# Side-chain swaps in a nanobody against Thorsellia thiosulfate sulfurtransferase

Target, thiosulfate sulfurtransferase from Thorsellia: MTQEFKAIGIEEARKLIEEGAVLLDIRDIQTYQMIRHANALHLTNDSVSHYLTTLEFESPILIVCYHGHSSQNVAQFFAESGFSAVFSVNGGMTAWAQLFPDDCIEGSL

Starting nanobody: EVQLVESGGGVVQPGGSLRLSCVASRITTGIFFMAWYRQTPGNQRDWLATILLNGSTDYADSVKGRFTVSRDNAKNTVYLQMNSLRPEDTALYYCRDELEGYWGQGTLVTVSS

Backbone model:
């Protein structure tokens, strides 16, 4: 049975993270390393199988991209894979880093 | 490092069809999240269609019902079947690995009467 994802705002996403939700960032490696949510895990071609097999299907999963569009496609993929609580974050990391810069960390290039 | 090469472009009459291919090389696990874009003269690149590793697809409204994306994982190839082509579909067509951010070099499609 296929589940649907929900699109949510950044403040609701922040609350879910405080409650233990997993945050997956789907942006390319350069952008992810430049600035990212401190709790984010990076979804890449190399890591997708790992997360699909190791994350519990009941775990709340948040998907974040640049602006909130691509994350909806990936969220639907996770929901169709059996995950029961999947969310796409409206506004993406562009909005998150502007609104809540203290949630974010910077990597070096 | 993934390498992407598009092919299959050409000149076609309005109402005609073309199938584009995007071959990925230097990859062992397949490309999870692939998309097609096009760029018309004087404009930015527009998203057209997406396909994920499990075959799930999504389409821009402008091409829904006319274009179909598919994949052959054994060949590391993604296809764009374009039907009912119109002059406004004339563009340089690109595939992109959405997770890694890599673009192909593009293949030109010209639709002219």

The target site spans loop residues I26, R27, D28, T44, N45 and D46, strand residue L43, and helix residues V48, S70, N73, V74, F77 and E80. Numbering runs sequentially along each chain, without an antibody scheme.

All structures and binding outcomes here are computed, not measured. Each mutant alters the binder and is compared with the reference, the best design so far.

## L99R

Problem: Is predicted binding stronger or weaker with L99R in CDR3?

Solution: Weaker. Neither the starting binder nor this mutant has a reliable pose, so contacts cannot explain the loss. The swap is dropped.

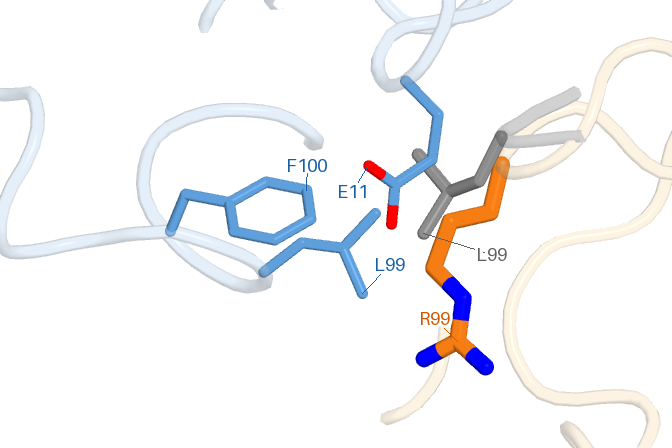
L99R near target E11, L99 and F100, with the old binder overlaid on the new pose, the old side chain gray, the new orange and target residues blue. Throughout, dashed lines are the polar contacts of just the one model drawn; the discussion ignores those that don't recur across predictions.

## G30P

Problem: Is G30P in CDR1 predicted to bind better, worse or the same?

Solution: Better. A credible pose emerges, though P30 only grazes target N45. Replacing flexible glycine with proline may steady the loop. This mutant becomes the reference.

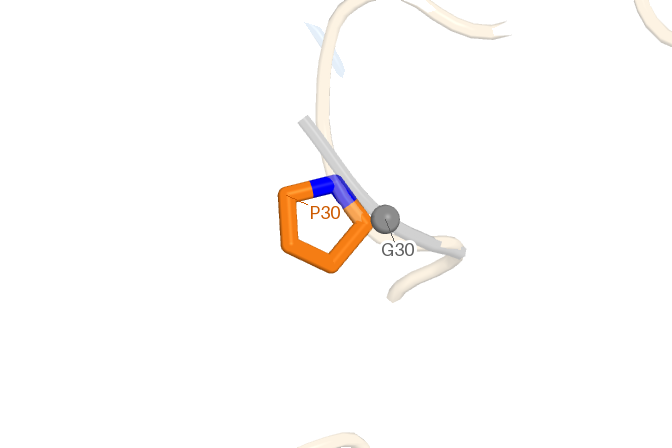
G30P, with no target residue near enough to draw.

## I31P

Problem: Is I31P in CDR1 likely to gain or lose affinity?

Solution: It is predicted to gain. Both residues merely brush target N45, and hydrogen bonds from binder S56 and D58 to target E80 and N73, respectively, disappear. Contacts do not explain the gain; further loop stiffening might. The swap is kept.

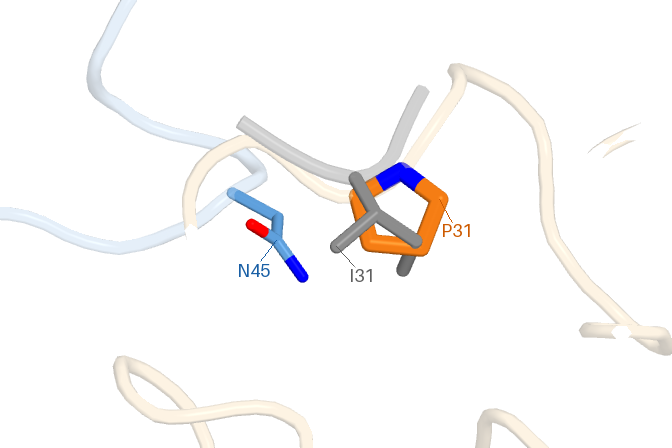
I31P beside target N45.

## F32L

Problem: Does F32L in CDR1 weaken or strengthen the modelled association?

Solution: It weakens it greatly. F32 packs against target V48, V74 and F77, and its backbone hydrogen-bonds to target N45. With leucine, no reliable pose remains, suggesting that this reference depends on the larger ring. F32 stays.

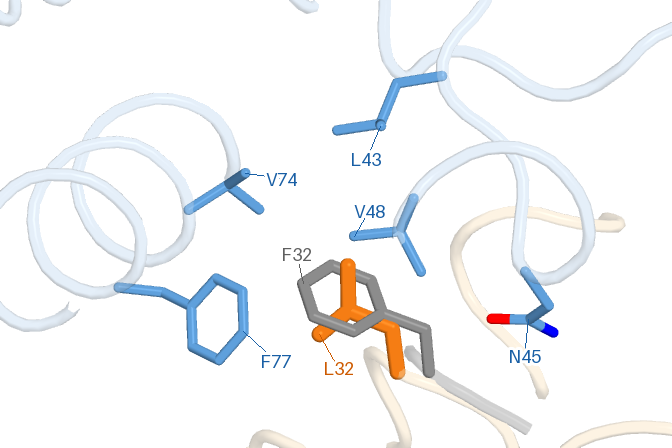
F32L among target L43, N45, V48, V74 and F77.

## P31L

Problem: Does P31L in CDR1 gain or lose predicted affinity?

Solution: It loses. Either residue just skims target N45, and although binder L99 gains contact with that asparagine, losing proline's rigidity may matter more. P31 stays.

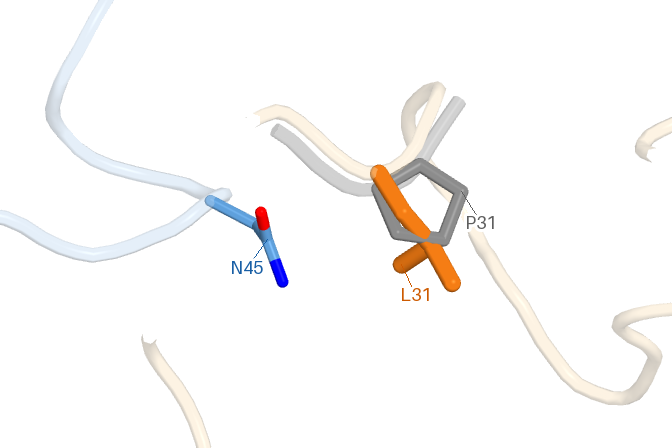
P31L beside target N45.

## F33M

Problem: Would F33M in CDR1 change predicted binding?

Solution: Yes, it strengthens it. F33 rests on target S70, whereas M33 only lightly touches target I26, N45 and V74. Added packing is not the explanation, though a flexible side chain may be easier to accommodate. The swap is kept.

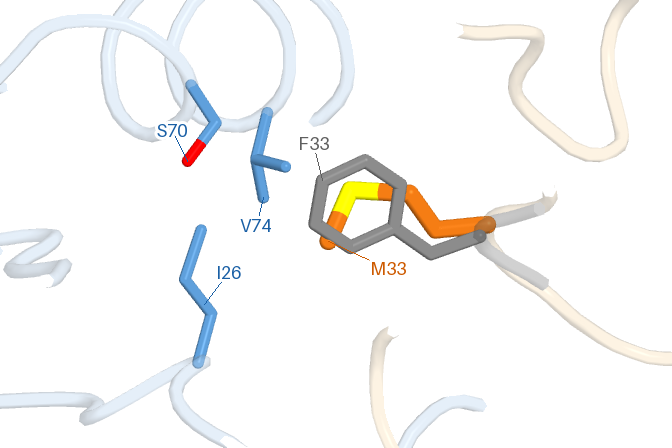
F33M near target I26, S70 and V74.

## L99D

Problem: Is binding expected to be stronger or weaker with L99D in CDR3?

Solution: Much weaker. L99 lies against target I26, L43 and T44, and with aspartate the pose becomes uncertain. Burying a charge on this largely nonpolar patch is probably costly. L99 stays.

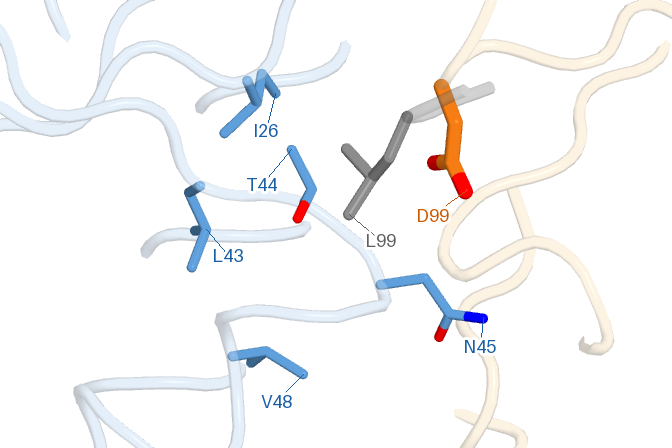
L99D near target I26, L43, T44, N45 and V48.

## L99A

Problem: Is predicted binding better, worse or the same with L99A in CDR3?

Solution: Far worse. Alanine keeps target T44 but cannot reach I26 or L43. Binder F32 picks up target L43, while binder E100 loses its packing against target N45. Nonpolar character without enough size seems insufficient, and the swap is dropped.

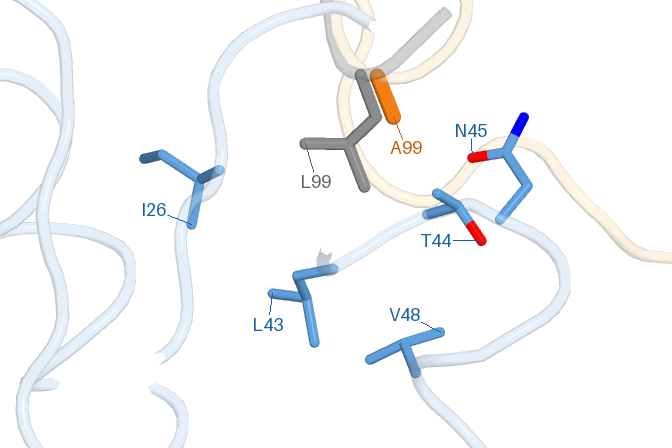
L99A near target I26, L43, T44, N45 and V48.

## T29F

Problem: Should T29F in CDR1 gain or lose affinity?

Solution: Likely neither; predicted affinity holds. Threonine's hydrogen bond to target D46 gives way to ring packing against target N45 and D46. Binder F32 also gains target L43, and binder L99 forms a backbone-to-backbone hydrogen bond with target I29. These changes may cancel, and T29 stays.

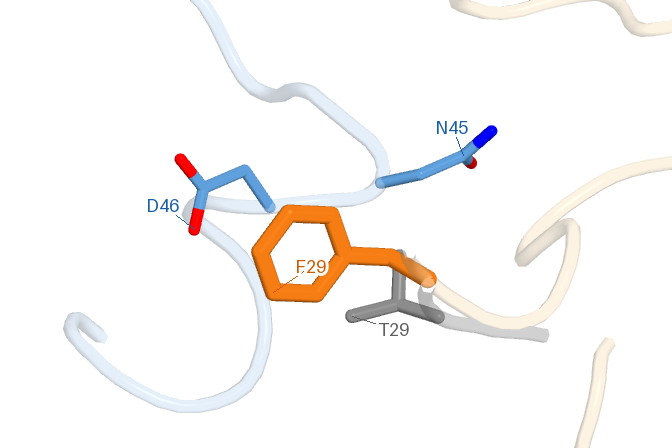
T29F beside target N45 and D46.

## E98D

Problem: Does E98D in CDR3 weaken or strengthen the predicted association?

Solution: It weakens it. Both acids make only glancing contact with target I26 and D28, so the contacts leave this loss unexplained. E98 stays.

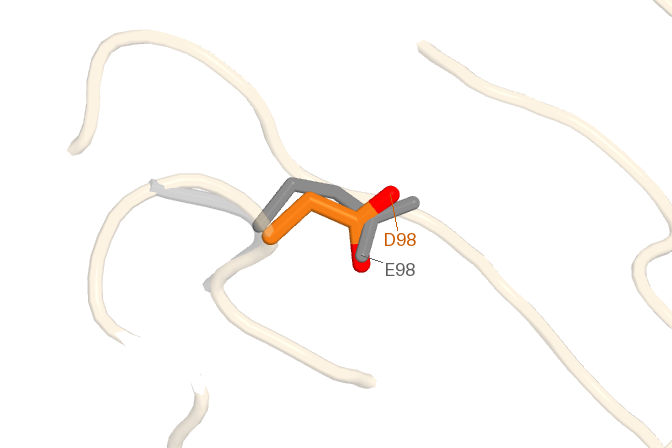
E98D, with no target residue close enough to show.

## L99V

Problem: Does L99V in CDR3 gain or lose modelled affinity?

Solution: It loses. Valine holds target L43 and T44 but gives up I26, and new packing between binder F32 and target L43 apparently cannot compensate. Leucine's extra reach seems useful, so it stays.

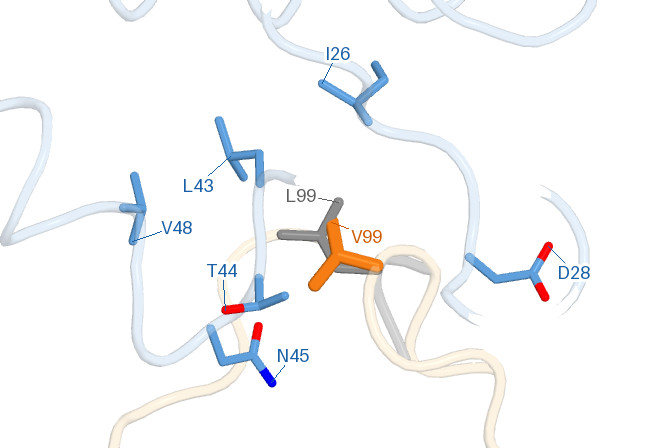
L99V near target I26, D28, L43, T44, N45 and V48.

## L52F + L99F

Problem: Would L52F + L99F, in CDR2 and CDR3, change predicted binding?

Solution: Yes, it becomes much weaker. F52 keeps leucine's partners, target N73, V74 and F77. F99 adds target N45, V48 and V74 to I26, L43 and T44. Binder M33 gains target V74, but binder F32 loses it, and binder E100 loses its packing and hydrogen bond with target N45. The rings may crowd their neighbors, though neither can be blamed alone. Both are dropped.

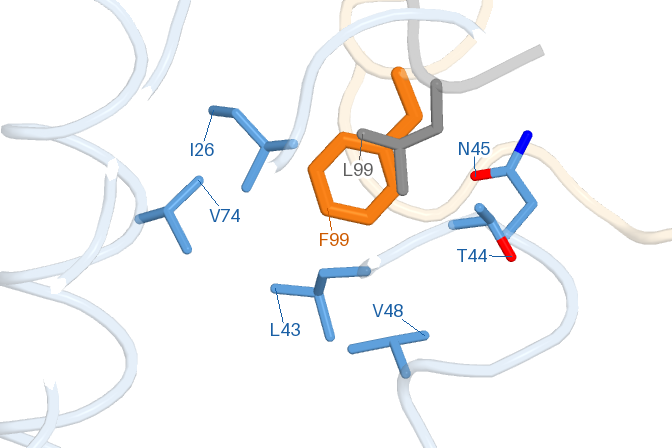
L99F among target I26, L43, T44, N45, V48 and V74.

## L52M

Problem: Is predicted binding stronger or weaker with L52M in CDR2?

Solution: Stronger. Methionine covers the same target N73, V74 and F77 as leucine, while binder M33 now settles against target S70, N73 and V74. The unbranched chain may let both fit better, outweighing a lost salt bridge between binder R96 and target D28. The swap is kept.

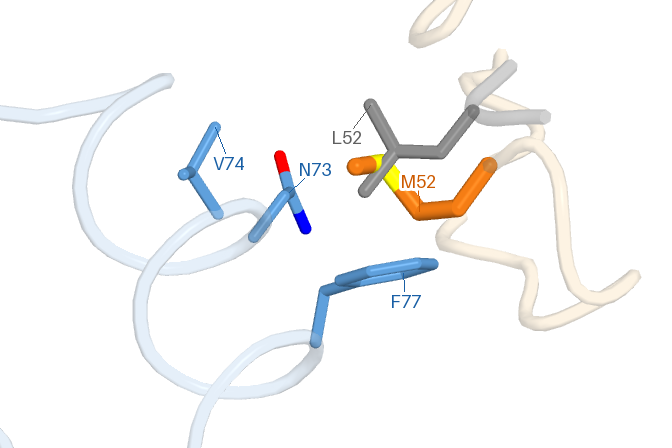
L52M against target N73, V74 and F77.

## F32L + G101A

Problem: Is F32L + G101A, in CDR1 and CDR3, predicted to bind better, worse or the same?

Solution: Better. L32 preserves phenylalanine's packing against target V48, V74 and F77 and the backbone hydrogen bond to N45. A101 presses on target D28, which glycine scarcely reaches. Binder L99 gains target N45, binder M33 loses target V74, and binder E100 loses its packing and hydrogen bond with target N45.

Both swaps are kept, with neither credited alone. The contrast with the earlier F32L mutant suggests that leucine depends on context, which now includes binder M33, M52 and A101.

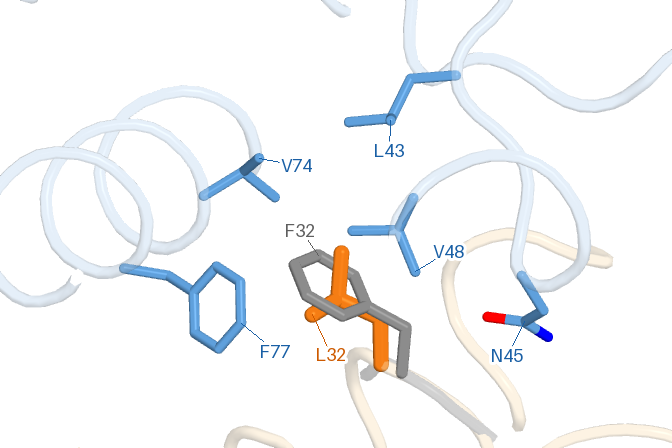
F32L among target L43, N45, V48, V74 and F77.

## L32Y

Problem: Is L32Y in CDR1 likely to gain or lose affinity?

Solution: It is predicted to lose heavily. L32 sits against target V48, V74 and F77, with its backbone bonded to N45; tyrosine yields no dependable pose. Its bulk or polar hydroxyl may suit this hydrophobic patch poorly. L32 stays.

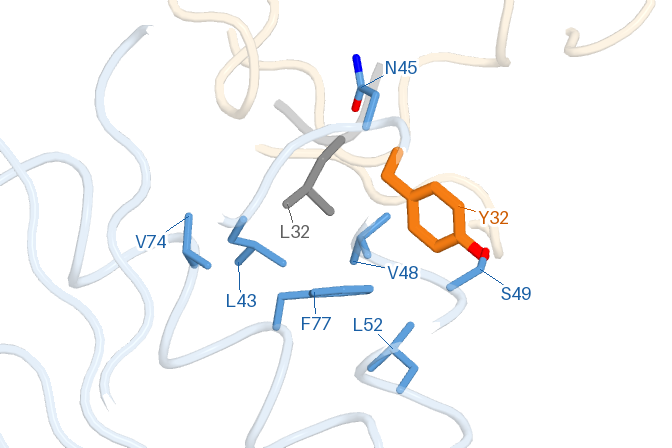
L32Y near target L43, N45, V48, S49, L52, V74 and F77.

## P31L

Problem: On the current reference, does P31L in CDR1 weaken or strengthen the modelled association?

Solution: It does neither. Leucine now packs against target N45, which proline only grazes. That contact, missing from the earlier P31L mutant, may offset the lost rigidity. P31 stays.

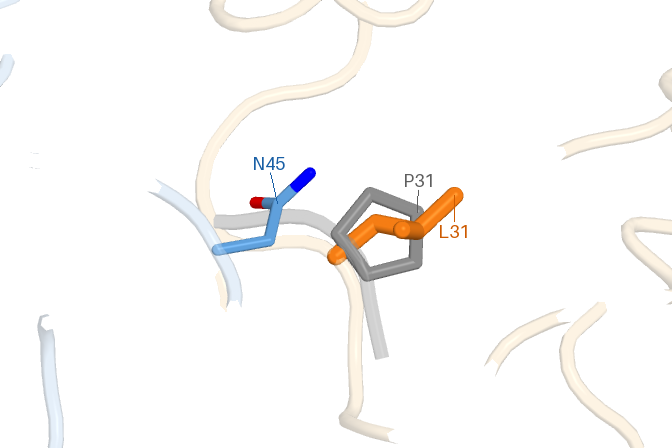
P31L beside target N45.

## L99V

Problem: On the current reference, does L99V in CDR3 gain or lose predicted affinity?

Solution: It loses. Leucine contacts target T44 and N45, valine only T44. Binder M33 trades target S70 for V74, and binder E100 regains a hydrogen bond to the backbone of target N45. Valine again seems too short, and L99 stays.

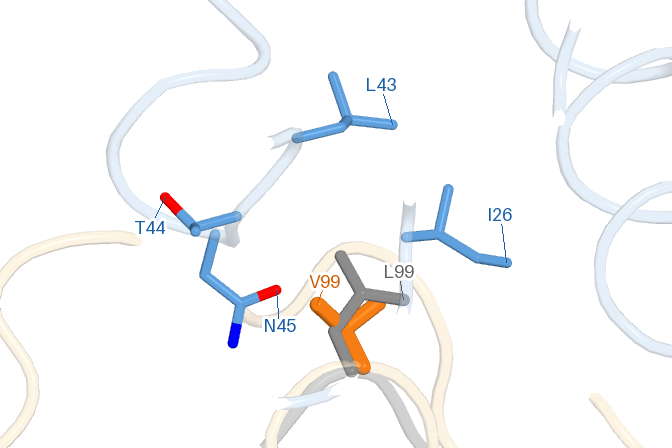
L99V near target I26, L43, T44 and N45.

## What this target wants

The best design carries G30P + I31P + F32L + F33M + L52M + G101A. It is predicted to bind far better than the start, with a confidently modelled interface.

Final nanobody: EVQLVESGGGVVQPGGSLRLSCVASRITTPPLMMAWYRQTPGNQRDWLATIMLNGSTDYADSVKGRFTVSRDNAKNTVYLQMNSLRPEDTALYYCRDELEAYWGQGTLVTVSS

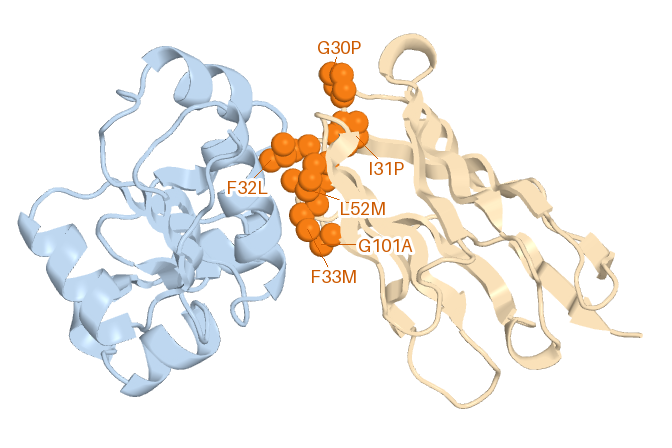
The final complex, with the target pale blue, the binder pale orange and side chains differing from the start as orange spheres.

The predictions favor a nonpolar core of moderate bulk. Binder L32 and M52 share target V74 and F77, with L32 also covering V48 and M52 covering N73, while binder M33 lies against target S70 and N73. Binder position 99, beside target T44 and N45, does best with leucine among the residues tried. Binder A101 meets target D28, and prolines at binder positions 30 and 31 probably help shape CDR1.

Polar groups complete the modelled interface. Binder T28 and T29 hydrogen-bond to target D46, binder N54 and S56 to target E80, and binder T29, D97 and the L32 backbone to target N45. Of the side chains involved, only T29 is varied, and phenylalanine does about as well there.

The predictions disfavor charged or shorter side chains at binder position 99, tyrosine at 32, aspartate at 98, and paired phenylalanines at 52 and 99. They favor judging each swap alongside its neighbors, since more contacts do not always mean stronger predicted binding.